# Substitution walkthrough: a helical minibinder against a DUF2147 domain-containing protein

The target is the DUF2147 domain-containing protein from *Ekhidna* sp. (the sequence shown may be one domain of it).

Target sequence: MRIKLNSILLFFQIGLTINVIAQKGPDSIVGNWVSSDGVRTVRVYKEKDKYKADIIKSNNPEETGKLILWNLVYDLESREWNDGKIQLPGMSHEVDCFIEMNKKDTMKITGYHGWRIFGSSEVYIKEL

Starting minibinder, 64 residues: SRRLRSEFREFLKAYFQTKDPSKKKKIAALIDRVAEIEDASDDGDDDEEAIEELVASAARVLNQ

Every structure here is a computed model, and every verdict on binding is read from those models, not from a measurement.

## Trial 1: T18V

Scoring of T18V against the target places it far below the parent sequence (the best design so far, here the starting one), so the predicted loss is large and the substitution is dropped. Position 18 is in the loop after the binder's helix 1. Thr18 only grazes the target's Asp37, and Val18 has no lasting contact at all. Further off, the binder's Asp32 loses its hydrogen bonds to the side chains of target Ser92 and His93. Valine can't hydrogen-bond through its side chain as threonine can, but so slight a local contact doesn't explain a drop this big.

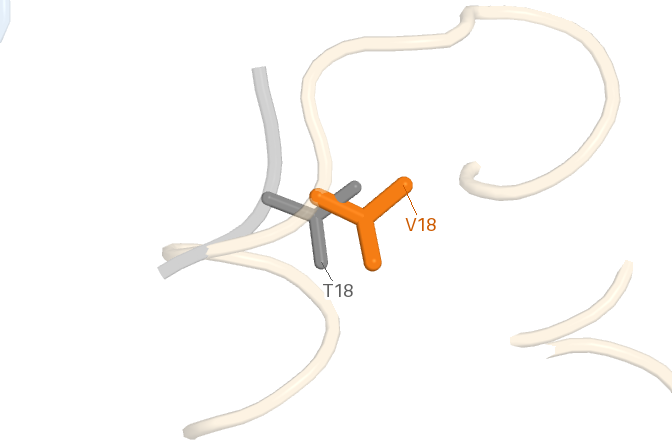
T18V, with the old side chain in gray, the new one in orange and the target in blue; no target residue is close enough to be drawn. Throughout, dashed lines are the polar contacts of just the one model drawn; the description keeps to bonds found in a majority of the models.

## Trial 2: K13G/K19R

I'd call K13G/K19R a winner for binding the target, as far as the prediction goes, and both substitutions are carried forward. Position 13 is in helix 1. Its contact is a hydrogen bond from the binder's own backbone to target Ser120, and glycine keeps it. Position 19 is in the loop. Lys19 packs against target Asp37 and Val39, while Arg19 keeps Val39 and hydrogen-bonds through its side chain to the backbone of Asp37. The backbone bond from residue 19 to target Asn59 survives too. The added bond may help, but the two changes came together, so neither gets the credit.

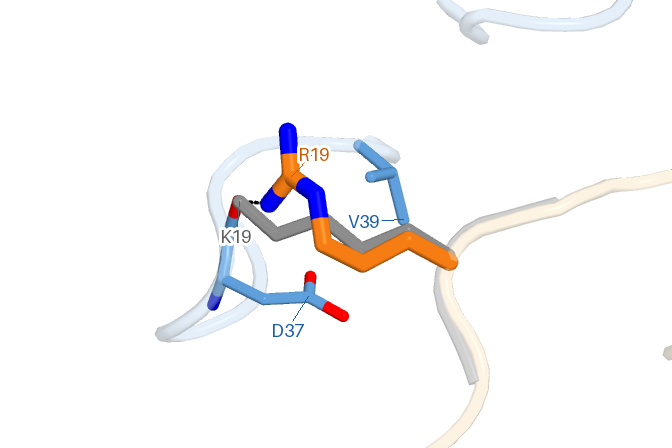
The K19R site, shown with target residues Asp37 and Val39.

## Trial 3: R9F

Consider R9F. Relative to the parent sequence, the predicted affinity of this binder for the target is greatly lowered, and Arg9 stays. This helix 1 residue hydrogen-bonds through its side chain to the backbone of target Ile117 and lies against Phe118 and Gly119. The model can't place Phe9 with any confidence, so there are no new contacts to read. A likely factor is that phenylalanine is aromatic but has no polar group to replace arginine's hydrogen bond.

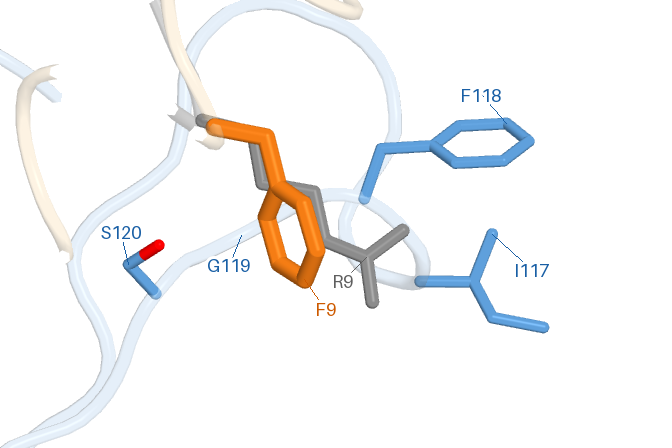
The R9F site, shown with target residues Ile117, Phe118, Gly119 and Ser120.

## Trial 4: Y15L

Carrying Y15L, the binder is predicted to bind far worse than the parent sequence, so Tyr15 is kept. Also in helix 1, Tyr15 does several jobs. Its side chain hydrogen-bonds to target Arg40 and to the backbone of Pro89, and it packs against Arg40 and Leu88. Leu15 has no reliably modelled position. Leucine is greasy enough to sit near Leu88, but it can't make either hydrogen bond, which probably accounts for part of the loss.

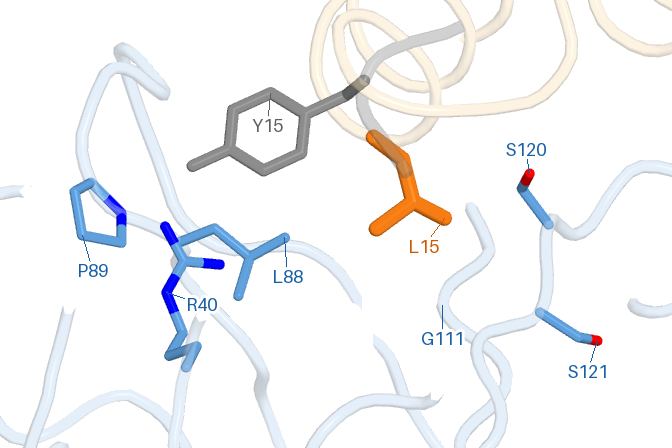
The Y15L site, shown with target residues Arg40, Leu88, Pro89, Gly111, Ser120 and Ser121.

## Trial 5: F8V/R9Q

Scoring of F8V/R9Q against the target places it far below the parent sequence, again only as a prediction, and neither substitution is kept. Both positions are in helix 1. Phe8 covers target Val95, Gly111, Tyr112 and His113, whereas Val8 reaches only His113. Gln9 still touches Phe118 and gains a backbone hydrogen bond to Ser120, but Arg9's side-chain bond to the Ile117 backbone is gone. Elsewhere, the binder's Arg2 loses Phe118, Leu12 loses Ser120 and Tyr15 loses its bond to Arg40. Valine's smaller size fits the shrunken contact at position 8, though the pair can't be untangled here.

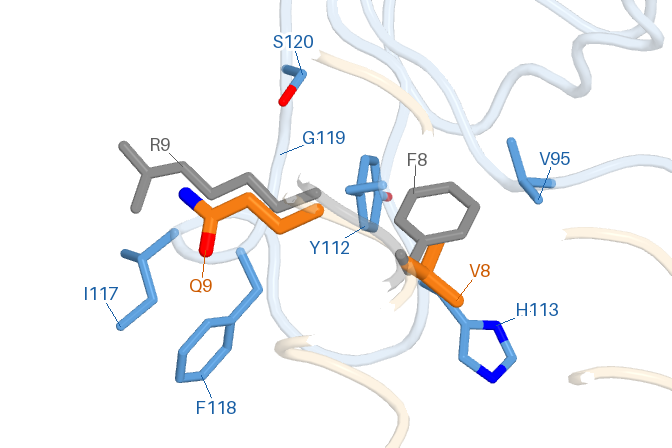
The F8V and R9Q sites, shown with target residues Val95, Tyr112, His113, Ile117, Phe118, Gly119 and Ser120.

## Trial 6: F8N

I'd call F8N a heavy loser for binding the target, on the model's evidence, and Phe8 remains. The parent sequence still has Phe8 against target Val95, Gly111, Tyr112 and His113. Asn8 gets no dependable placement in the model. Asparagine is small and polar, so it is presumably a poor substitute for a large aromatic ring beside Val95 and Tyr112.

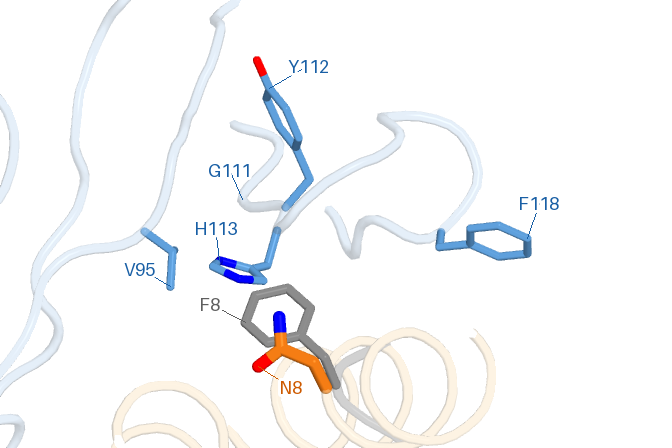
The F8N site, shown with target residues Val95, Gly111, Tyr112, His113 and Phe118.

## Trial 7: E7M

Consider E7M. Relative to the parent sequence, the predicted affinity of this binder for the target is raised, and Met7 is carried forward. Position 7 is in helix 1, but neither Glu7 nor Met7 has a lasting contact with the target. Elsewhere, the binder's Ala35 now packs against target His113, while Asp32 gives up a hydrogen bond to His93. The substitution does swap a negative charge for a neutral, greasy side chain, but the contacts don't say why that should help.

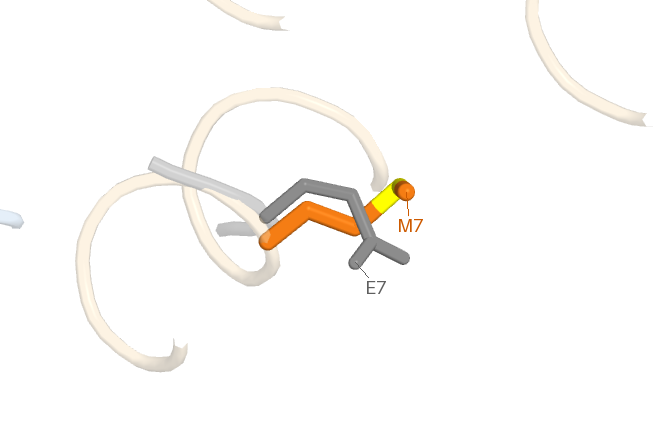
The E7M site; no target residue is close enough to be drawn.

## Trial 8: R9W/L12M

Carrying R9W/L12M, the binder is predicted to bind far worse than the parent sequence, and both substitutions are discarded. Trp9 still lies on target Phe118 but lacks Arg9's side-chain hydrogen bond to the Ile117 backbone. One helical turn on, Leu12 touches target Gly111 and Ser120, while Met12 touches Leu88 and Gly111. Losing the hydrogen bond is a plausible part of the problem, but this trial alone can't divide the blame between the two positions.

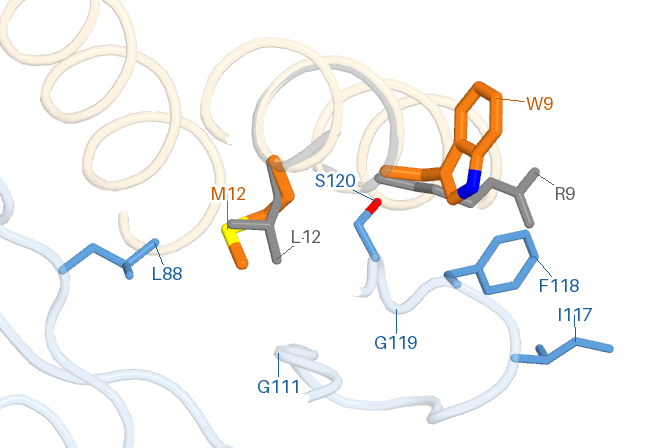
The R9W and L12M sites, shown with target residues Leu88, Gly111, Ile117, Phe118, Gly119 and Ser120.

## Trial 9: R9W

Scoring of R9W against the target places it far below the parent sequence, so by prediction this substitution is very costly even without L12M. Arg9 is retained. Trp9 packs against target Phe118 and Ser120 and gains a backbone hydrogen bond to Ser120, yet the side-chain bond to the Ile117 backbone is missing. In helix 2, the binder's Ala35 and Asp39 lose His113, while Glu38 picks up a bond to it and Asp32 one to His93. Extra aromatic surface evidently doesn't make up for what arginine provides.

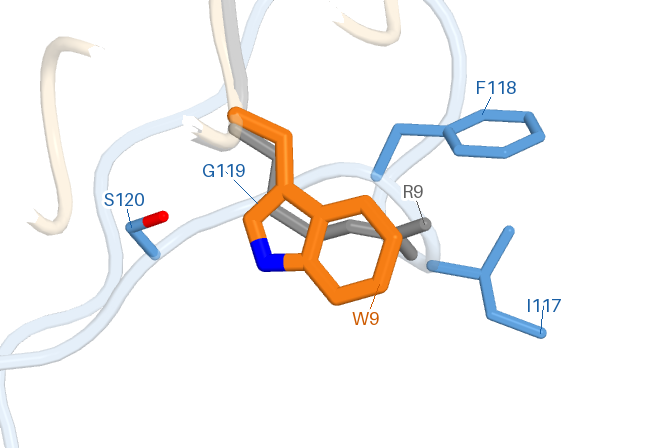
The R9W site, shown with target residues Ile117, Phe118, Gly119 and Ser120.

## Trial 10: F8Y/E36Y

I'd call F8Y/E36Y a loser for binding the target, though this is a computed verdict and the drop is smaller than the steepest ones above. Neither substitution is kept. Tyr8 gains a hydrogen bond to target His93 and keeps Val95 and His113, but loses Tyr112. In helix 2, Glu36 packs against His93, and Tyr36 has no lasting contact. The binder's Ala35 also moves from His113 to His93, and Asp39 loses its bond to His113. Tyrosine's added hydroxyl is polar, which may suit the greasy part of this site less well, but two positions changed at once.

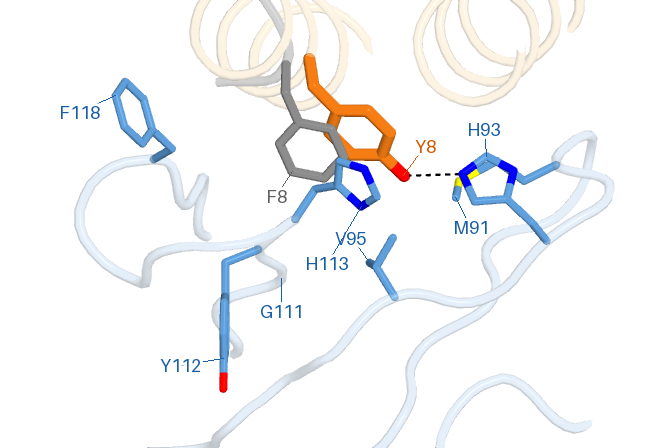
The F8Y site, shown with target residues Met91, His93, Val95, Gly111, Tyr112, His113 and Phe118.

## Trial 11: R5S

Consider R5S. Relative to the parent sequence, the predicted affinity of this binder for the target is neither raised nor lowered, and Arg5 stays by default. In helix 1, Arg5 packs against target Trp115 and Phe118, while Ser5 touches only Phe118. Serine is much shorter, which fits the lost contact with Trp115, and that contact seems to matter little to the prediction.

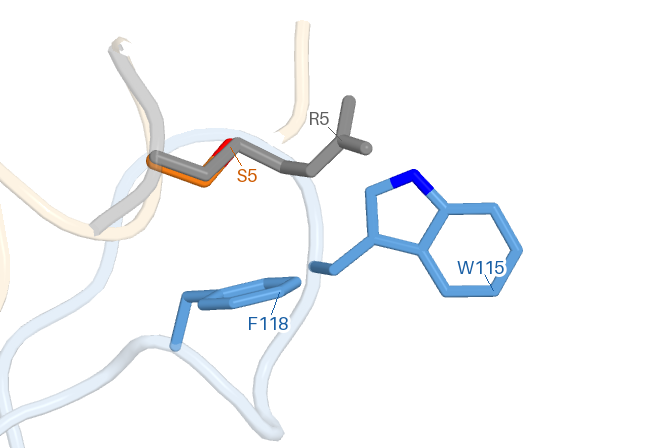
The R5S site, shown with target residues Trp115 and Phe118.

## Trial 12: K25L

Carrying K25L, the binder is predicted to bind like the parent sequence, so Lys25 is left in place. Position 25 is in helix 2, at the rim of the interface. Lys25 just reaches target Gly90, and Leu25 makes equally faint contact with Pro89 and Gly90. Trading a charged side chain for a greasy one probably counts for little where so little is touched.

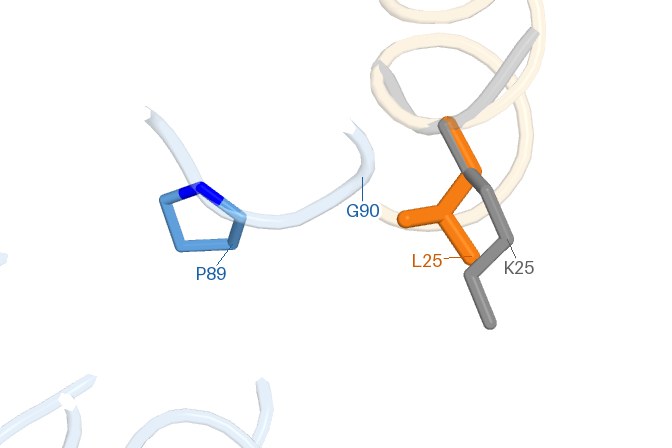
The K25L site, shown with target residues Pro89 and Gly90.

## Trial 13: F8Y

Scoring of F8Y against the target places it below the parent sequence, so a predicted loss appears without E36Y as well. Phe8 stays. Tyr8 again bonds to target His93 and packs against Val95 and His113, and again Tyr112 is lost. The binder's Ala35 shifts from His113 to His93, and the bond to His113 passes from Asp39 to Glu38. The new hydrogen bond apparently doesn't repay the cost of putting a hydroxyl here.

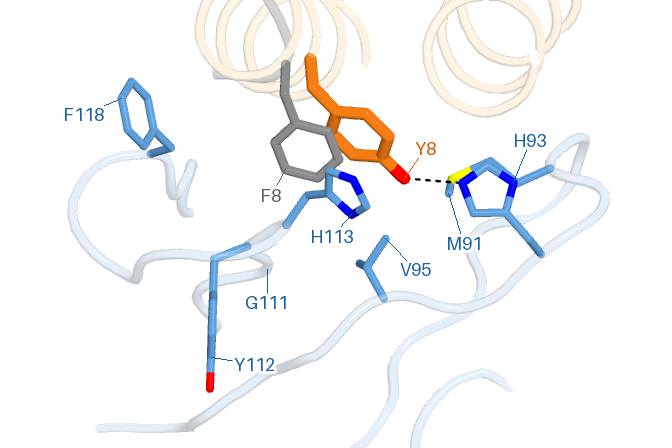
The F8Y site, shown with target residues Met91, His93, Val95, Gly111, Tyr112, His113 and Phe118.

## Trial 14: F8H

I'd call F8H a loser for binding the target, again by prediction, and it isn't carried forward. His8 keeps target His113 but loses Val95 and Tyr112. The binder's Arg5 also lets go of Trp115, and Ala35 of His113. Histidine is aromatic, but it is smaller and more polar than phenylalanine, which fits the loss of contact with Val95.

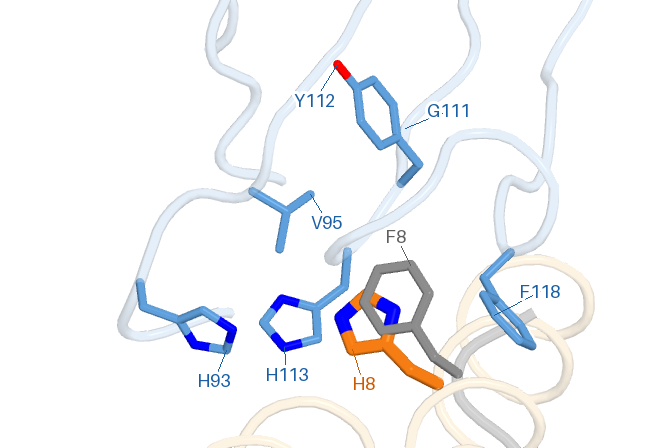
The F8H site, shown with target residues His93, Val95, Gly111, Tyr112, His113 and Phe118.

## Trial 15: L12K

Consider L12K. Relative to the parent sequence, the predicted affinity of this binder for the target is greatly lowered, and Leu12 is kept. Leu12 packs against target Gly111 and Ser120 from helix 1. Lys12 can't be positioned with confidence. Lysine brings a positive charge to a spot filled by a compact, greasy side chain, and burying that charge is a likely cost.

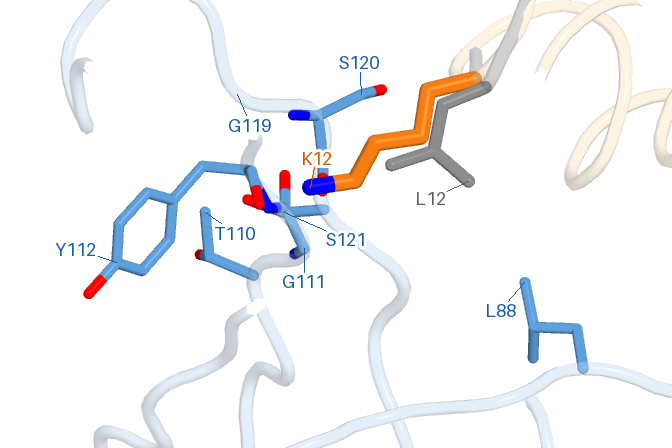
L12K laid onto the earlier design's pose, shown with target residues Leu88, Thr110, Gly111, Tyr112, Gly119, Ser120 and Ser121.

## Trial 16: R19K/A35V

Carrying R19K/A35V, the binder is predicted to bind better than the parent sequence, and both substitutions are kept. R19K restores the starting loop residue. Lys19 holds on to target Val39 and the backbone bond to Asn59, but gives up Arg19's side-chain bond to the Asp37 backbone. In helix 2, Ala35 packs against His113, and the larger Val35 reaches both His93 and His113. That wider contact may be the useful part, though the trial doesn't separate the two changes.

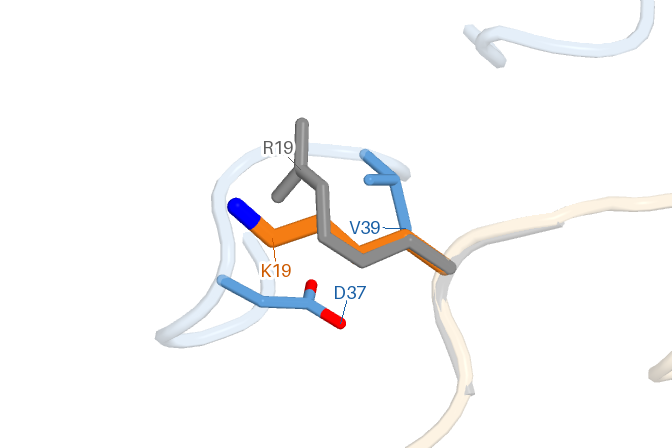
The R19K site, shown with target residues Asp37 and Val39.

## The best design

The overall best is the trial 16 design. It differs from the start by E7M, K13G and A35V, and it is predicted to bind far better than the starting design.

Final sequence: SRRLRSMFREFLGAYFQTKDPSKKKKIAALIDRVVEIEDASDDGDDDEEAIEELVASAARVLNQ

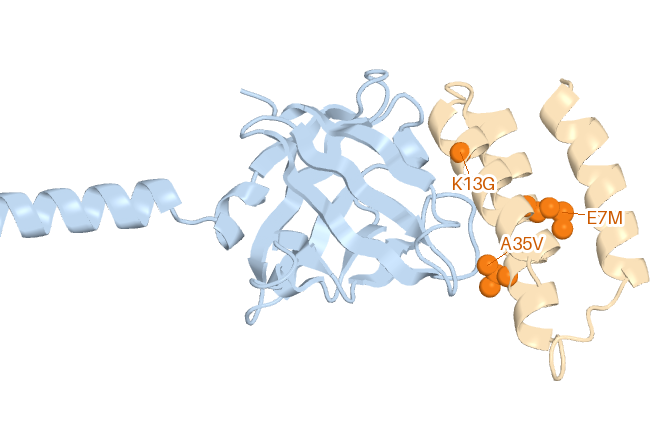
The whole final complex, with the target in pale blue, the binder in pale orange and the side chains that differ from the start as orange spheres.

## What this target wants from a binder

The predictions favor a helix 1 that brings four particular side chains. Position 8 wants phenylalanine, against target Val95, Tyr112 and His113. Tyrosine and histidine are predicted to cost less than asparagine, but all three lose. Position 9 wants arginine, bonded to the Ile117 backbone. Phenylalanine and tryptophan both fail there in the models, and glutamine fails alongside F8V. Position 12 wants a greasy leucine, not a charged lysine; methionine was tried only beside the harmful R9W, so it remains open. Position 15 wants tyrosine, which combines packing with hydrogen bonds to Arg40 and the Pro89 backbone.

In helix 2, valine at position 35 looks promising next to His93 and His113, but it arrived with R19K. Position 19 appears in improved designs as both arginine and lysine, so neither is clearly preferred. Glycine at 13 is likewise unproven on its own. Methionine at 7 is favored by itself, for reasons the contacts don't show.

Positions 5 and 25 look tolerant of the one change tried at each. Thr18 is best left alone, even though its contact is slight. Above all, avoid giving up the Arg9 or Tyr15 hydrogen bonds for greasy surface, and avoid shrinking Phe8 or making it more polar.